Nanobody design against a NIPSNAP family protein

This site on a NIPSNAP family containing protein asks a binder to handle mixed chemistry. A helix rich in alanine offers a shallow, mostly nonpolar surface, while the loops and strands around it set charged groups beside hydrophobic ones. Every gain or loss in binding described here comes from computation rather than experiment, as does every structure.

Target sequence: MRVFQLRTYTLKTPEAAAQYAEIWYAHITSLKAFHIQTHGVFQPLAHERQVIALVSYPENADVPALGAAYMSSDAFRADMAGFDIAMIEKVEETLLGALPASPLQ

Starting nanobody: EVQLVESGGGLVQPGGSLRLSCAASGRILDTYSIGWFRQAPGKGRELVASIRWGTGKTYYPDSVEGRFTISRDNAKRMVYLQMNSLRAEDTAVYYCAALRKLNPFEPEVYWGQGTQVTVSS

Computed backbone of the complex, before any changes:
């Protein structure tokens, strides 16, 4: 059973949020090498400075270690080229287990 | 602050076994995981095993499950990777790394220098 995680990124400006939303197209692919699957990437309709991603990890994954390994990878650095990571003001993470009736499992 | 030195790489025939060692020095907190990664020519680094320093909990990707075993000896500050049933596609430089997240967007990773594993007949 995979472990899900909701990730809410708050960017310092709406322009940075738009840029980071575009970066997530590359992140979807690069995360696969770390067995991290993306289930959706969203922007809140009322919040122009946020990007929200729903991802999942393999069962029994060491989530903090996989995240650290990914963020230290050449693929992540390539994805983030030309983007100032300091524009990420805040990241909120919530680990989630799928309920039995959830369409995502 | 954390230093890692790999050893045990070498040339081995398909179907053979090899044991890699990672000697850790410096301040290793219980919140670190020690991971083994491999990098074949022209490819990115791939995690092949990890162990949580404080709990000993292990993780393996599907590609190596059943053939590789990670273990630790905290008293000797050693982490081992036992690799069995080796295949040509396991040929790579193997790296030991100490990993944790300081916060959701800031990783803390220390890499070793790597050790070459070559599987060929």
């Amino acid at each position: 059973m995979r472990v899900f995680q909701l990730r809410t990124y708050t960017l310092k400006t709406p322009e940075a949020a738009a840029q980071y939303a575009e970066i997530w197209y590359a992140h979807i692919t690069s995360l696969k090498a770390f067995h991290i699957q993306t289930h959706g990437v969203f922007q809140p309709l009322a919040h122009e400075r946020q990007v929200i991603a729903l991802v999942s990890y393999p069962e029994n994954a060491d989530v903090p270690a996989l995240g650290a390994a990914y963020m230290s990878s050449d693929a992540f650095r390539a994805d983030m080229a030309g983007f100032d990571i300091a524009m990420i003001e805040k990241v909120e993470e919530t680990l989630l287990g799928a309920l039995p009736a959830s369409p995502l499992q | 602050e954390v230093q890692l030195v790999e050893s045990g790489g070498g040339l081995v025939q398909p179907g053979g076994s090899l044991r890699l060692s990672c000697a850790a020095s410096g301040r290793i907190l219980d919140t670190y995981s020690i991971g083994w990664f491999r990098q074949a020519p022209g490819k990115g680094r791939e995690l092949v095993a990890s162990i949580r320093w404080g709990t000993g909990k292990t993780y393996y990707p599907d590609s190596v499950e059943g053939r590789f075993t990670i273990s630790r000896d905290n008293a000797k500050r050693m982490v081992y990777l036992q690799m069995n049933s080796l295949r040509a596609e396991d040929t790579a430089v193997y790296y030991c790394a100490a990993l944790r997240k300081l916060n959701p967007f800031e990783p803390e990773v220390y890499w070793g220098q790597g050790t070459q594993v070559t599987v060929s007949s």

Residues are numbered sequentially along each chain, not by an antibody scheme. In the starting model, the binder's CDR3 lies across the target helix and reaches the strand residues Val91 and Glu93, while CDR1 and CDR2 meet the target loop around Asp62. Each mutant is built on and compared with the baseline, the best design so far.

With I28G and F105L, the binder is predicted to hold the target more tightly than the starting design does. Binder Leu105 keeps the phenylalanine's contact with target Val91 and adds Ile88, which suggests a better fit to this aliphatic patch. Position 28 in CDR1 has no steady contact before or after, though it could act indirectly. Both mutations are carried forward.

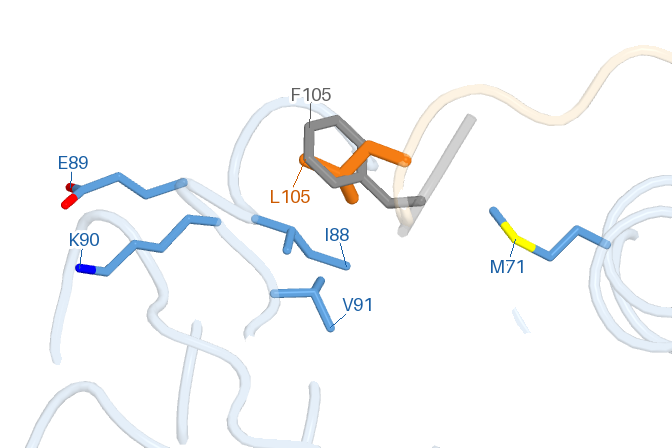
F105L near target Ile88 and Val91, with the old side chain gray, the new one orange and target residues blue. In every panel, a dashed line is a polar contact in that particular model; the text follows the consensus of the predictions, so the two can differ.

Relative to the baseline, S33N with K57T is computed to strongly disfavor complex formation. In the baseline, binder Ser33 hydrogen bonds to target Asp62, and binder Lys57 rests against target Asn60. The mutant cannot be placed reliably on the target, so the fate of these contacts is unknown.

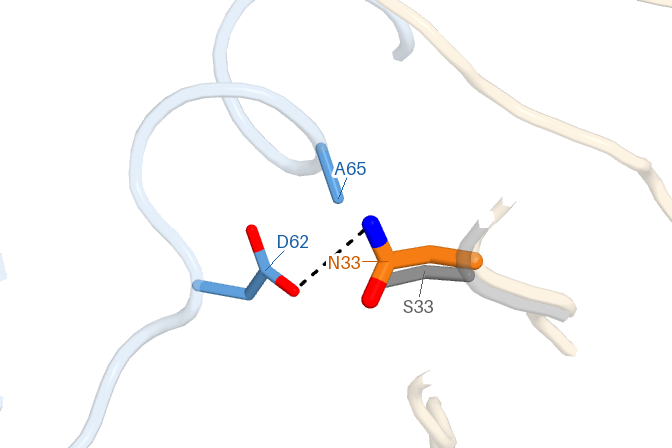
S33N beside target Asp62 and Ala65.

The Y59W and R100E mutant is expected to bind about as well as the baseline and is not kept. Binder Trp59 retains the tyrosine's contacts with target Pro58 and Ala61, and its larger ring reaches His35 without evident net benefit. Binder residue 100 only grazes target Ala68 in either form, which may be why reversing its charge is tolerated.

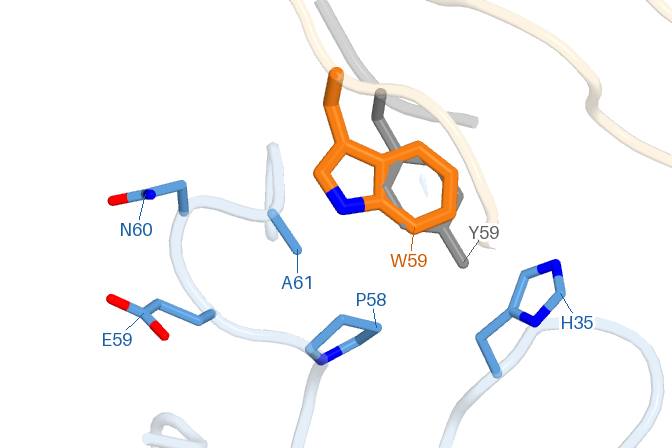
Y59W with target His35, Pro58 and Ala61.

Swapping in S33T and E108F leaves a much weaker predicted binder, with no dependable pose. Threonine keeps a hydroxyl, but its added methyl could crowd the approach to target Asp62. Binder Glu108 only brushes target Ala68 in the baseline, yet a bulky ring there might disturb CDR3, so the cause is unresolved.

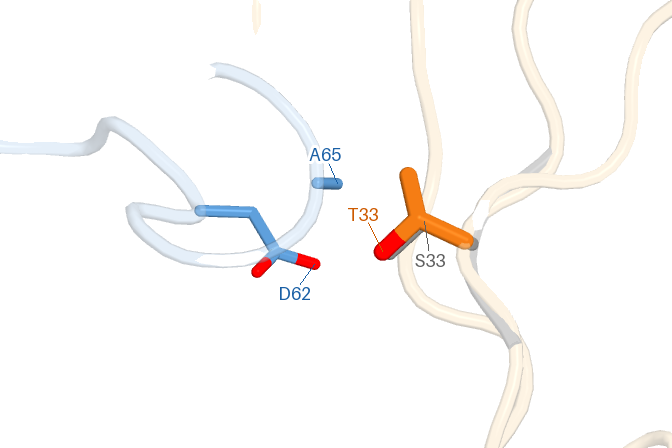
S33T near target Asp62 and Ala65, with the mutant laid onto the baseline's pose.

The binder bearing G54S and K101L outperforms the baseline in the predictions. Binder Lys101 touches target Pro64 and forms a salt bridge with Glu93, but also sits near the like charge of Arg7. Leucine gives up the bridge and lies along the target helix at Pro64, Gly67, Ala68 and Met71. Nonpolar coverage and relief of repulsion plausibly outweigh that sacrifice and the lost contact between binder Pro61 and target His35. Binder residue 54 has no steady contact in either form, and its share is unknown. Both mutations join the baseline.

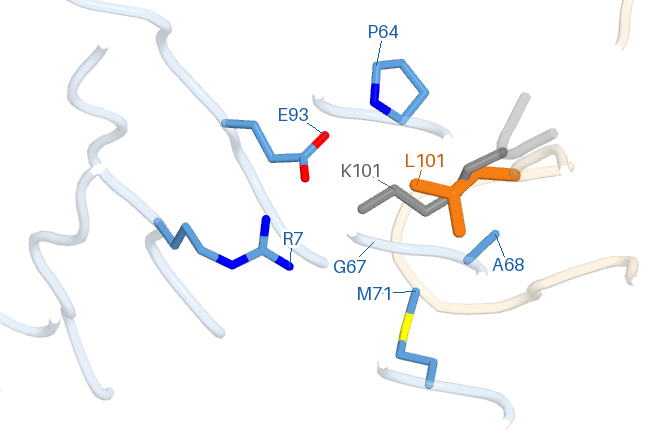
K101L among target Arg7, Pro64, Gly67, Ala68, Met71 and Glu93.

Under L101T and L105F, modelled affinity moves sharply downward. Binder Thr101 hydrogen bonds to the backbone of target Pro64 but loses leucine's broad contact with the helix. Binder Phe105 still meets target Ile88 and Val91, and binder Pro61 regains target His35. The lost packing at 101 seems the likelier cause, though it is not isolated.

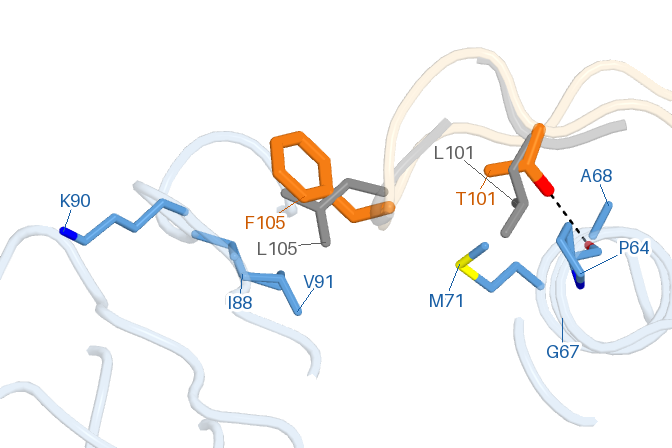
L101T and L105F with target Pro64, Met71, Ile88 and Val91.

After L105I and P107L, the binder is predicted to grip far more loosely. Binder Ile105 keeps target Ile88 but trades Val91 for Ile85, while binder Leu107 adds target Ser72 to Ala68 and Met71. New contacts appear around CDR2, including a hydrogen bond from binder Lys57 to the target Ala61 backbone, but binder Leu99 and Val109 lose target Ala65 and Ala68 respectively. This suggests a shifted CDR3 that sits less well on the helix.

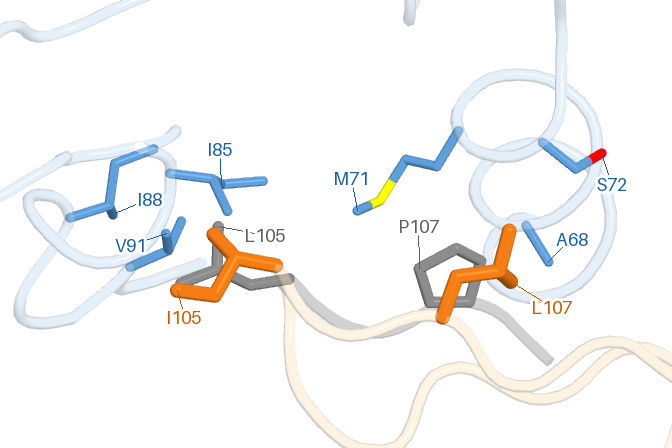
L105I and P107L with target Ala68, Met71, Ser72, Ile85, Ile88 and Val91.

R52K with L105Y seems, by computation, to leave complex formation about unchanged, and the baseline stays. Binder Lys52 remains positive but loses arginine's salt bridge to target Asp62, while binder Tyr105 still covers target Ile88 and Val91. Binder Pro104 gains a backbone hydrogen bond to target Arg7, and binder Leu101 loses target Gly67. Either the bridge is dispensable or gains offset losses.

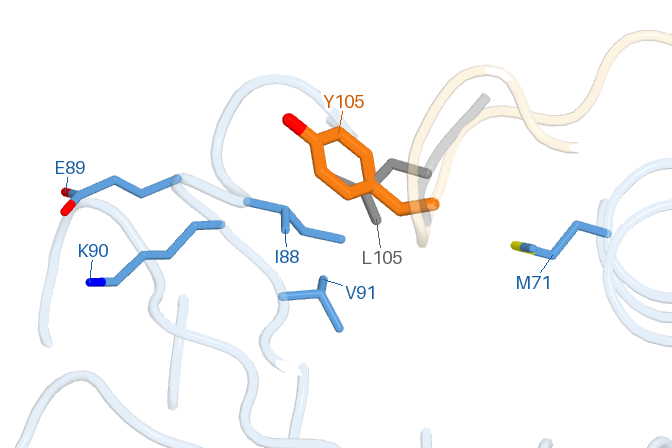
L105Y beside target Met71, Ile88 and Val91.

The K57S and N103G mutant is a better predicted binder than the baseline. Binder Ser57 drops lysine's contact with target Asn60, and binder residue 103 has no lasting contact either way. Binder Pro61 returns to target His35, but the contacts do not clearly explain the gain. Glycine may let CDR3 bend more comfortably. Both mutations are kept.

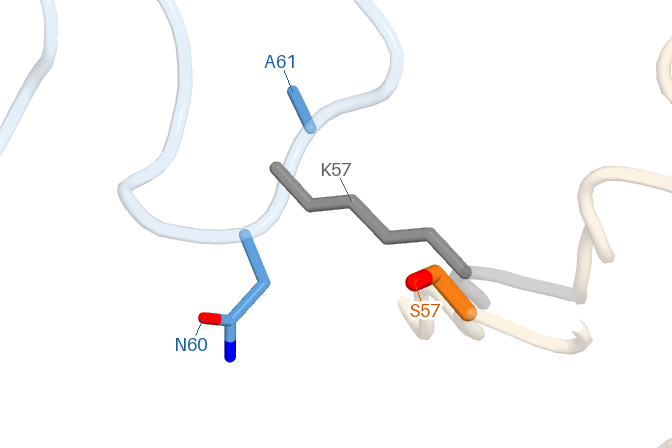
K57S next to target Asn60 and Ala61.

Introducing S33N and R52N is expected to weaken binding greatly. Binder Asn33 still hydrogen bonds to target Asp62 and also presses against it and Ala65, whereas binder Asn52 hardly reaches the aspartate. Removing the positive charge beside that carboxylate may be costly, as may the added bulk at 33.

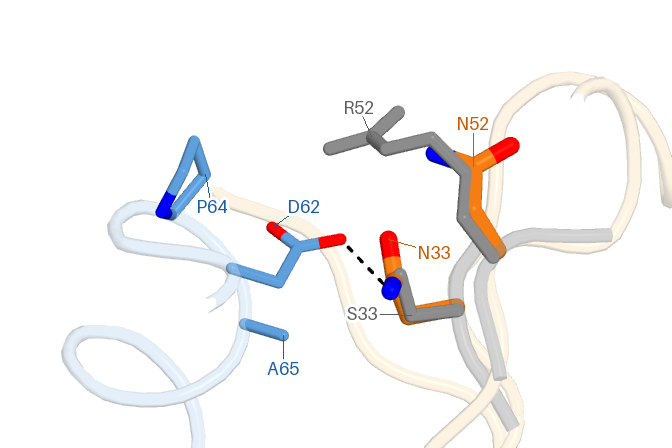
S33N and R52N around target Asp62, Pro64 and Ala65.

The binder carrying S33E and L99F falls far short of the baseline in the predictions, and no trustworthy pose emerges. Glutamate would replace a hydrogen bond donor with a like charge next to target Asp62. Phenylalanine may also be too large where binder Leu99 meets target Ala65 and Ala69.

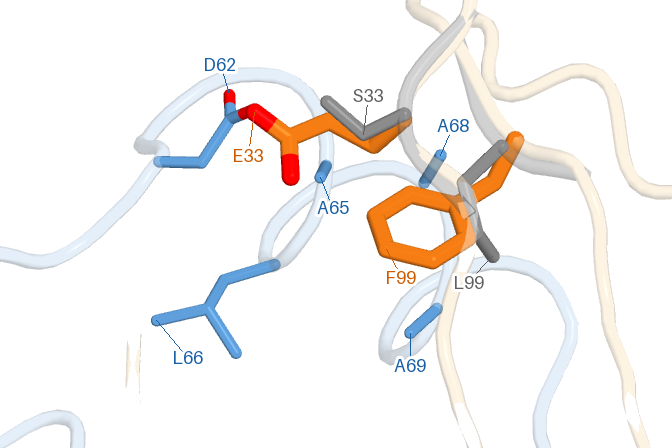
S33E and L99F laid onto the baseline's pose, near target Asp62, Ala65 and Ala69.

Under S33V and L105H, computed affinity falls. Binder Val33 touches target Asp62 and Ala65 but has no hydroxyl to bond with. Binder His105 keeps target Ile88 and Val91 and adds Tyr9, Met71 and Phe76, while binder Leu101 loses target Gly67. The wider contact does not rescue the mutant, perhaps because it puts a polar ring in nonpolar surroundings.

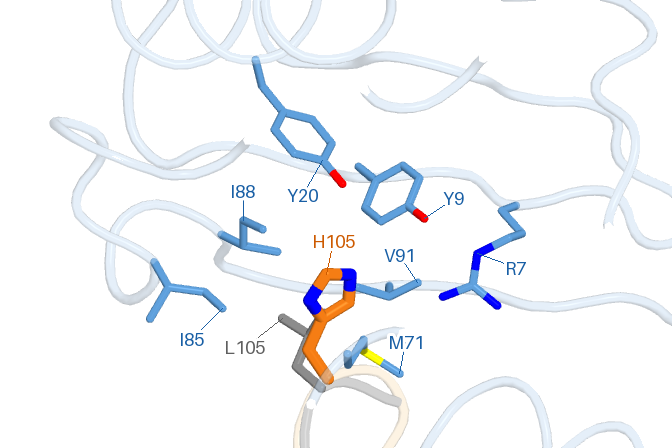
L105H among target Tyr9, Met71, Ile88 and Val91.

After R52M and Y59H, the modelled hold on the target is looser. Neutral binder Met52 cannot form the salt bridge and scarcely meets target Asp62. Binder His59 keeps target Pro58 and Ala61 but loses Asn60, which the tyrosine reaches in this baseline. Either loss could account for the decline.

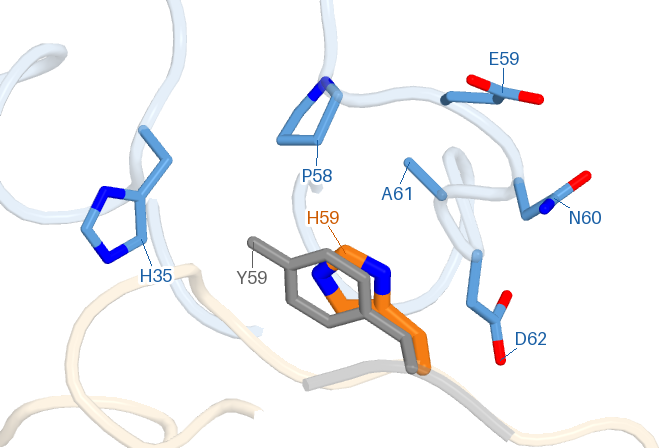
Y59H with target Pro58, Asn60 and Ala61.

T58A with L101Q is predicted to disfavor the complex heavily, and the mutant's placement is uncertain. Binder Thr58 has only marginal contact with target Asn60, so suspicion falls mainly on Gln101, which would bring a polar amide to the helix face that leucine covers.

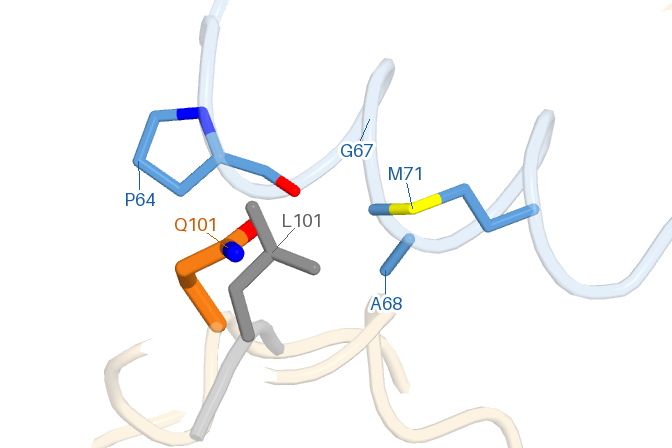
L101Q laid onto the baseline's pose, by target Pro64, Gly67, Ala68 and Met71.

The R100I and P107W mutant is computed to be a far worse binder. Binder residue 100 still only skims target Ala68. Binder Trp107 keeps target Ala68 and Met71 and adds Ser72 and Phe76, so the contacts alone do not explain the drop. Proline's rigid ring may be needed to shape CDR3.

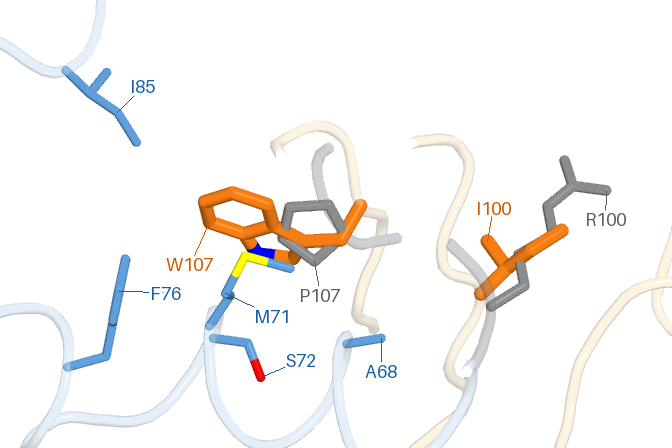
R100I and P107W near target Ala68, Met71, Ser72 and Phe76.

Swapping in S33E and P107E gives much weaker predicted binding and no reliable pose. Binder Glu33 would probably repel target Asp62, while binder Glu107 would replace proline's nonpolar contact with target Ala68 and Met71 with a charge.

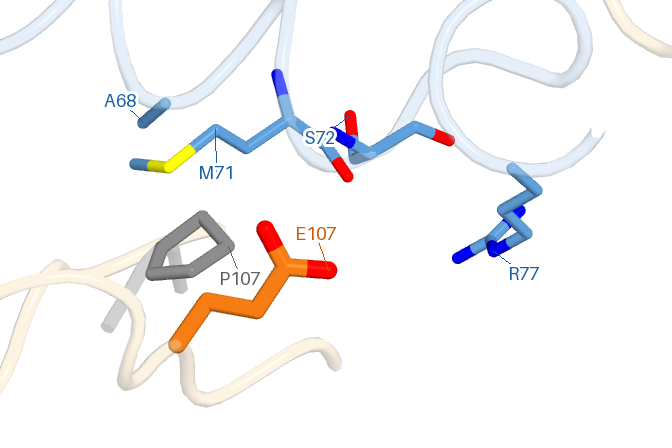
P107E beside target Ala68, Met71, Ser72 and Arg77.

The best design overall carries I28G, G54S, K57S, K101L, N103G and F105L. It is predicted to bind far better than the start, and its interface is modelled with confidence.

Final sequence: EVQLVESGGGLVQPGGSLRLSCAASGRGLDTYSIGWFRQAPGKGRELVASIRWSTGSTYYPDSVEGRFTISRDNAKRMVYLQMNSLRAEDTAVYYCAALRLLGPLEPEVYWGQGTQVTVSS

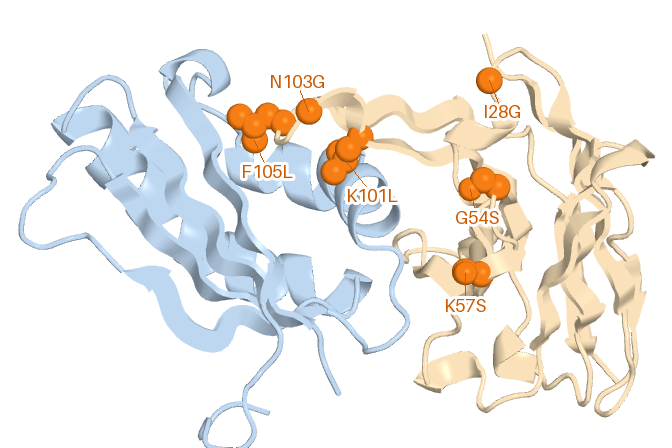
The whole final complex, with the target pale blue, the binder pale orange and side chains that differ from the start as orange spheres.

The predictions favor a nonpolar CDR3 over the target helix, formed by binder Leu99, Leu101, Pro107 and Val109 and supported by framework Phe37. Binder Pro104 and Leu105 cover the patch around target Val91, and tyrosine at 105 appears tolerable. At target Asp62, the favored partners are a small hydroxyl at binder position 33 and a positive side chain at 52, while a large aromatic at 59 lies against target Pro58 and Ala61. The predictions argue against replacing binder Ser33 or Pro107, neutralizing position 52, or putting polar groups at 101, and extra contact from bulkier side chains is no assurance of a gain. Because every mutant carries two mutations, these preferences at single positions remain inferences.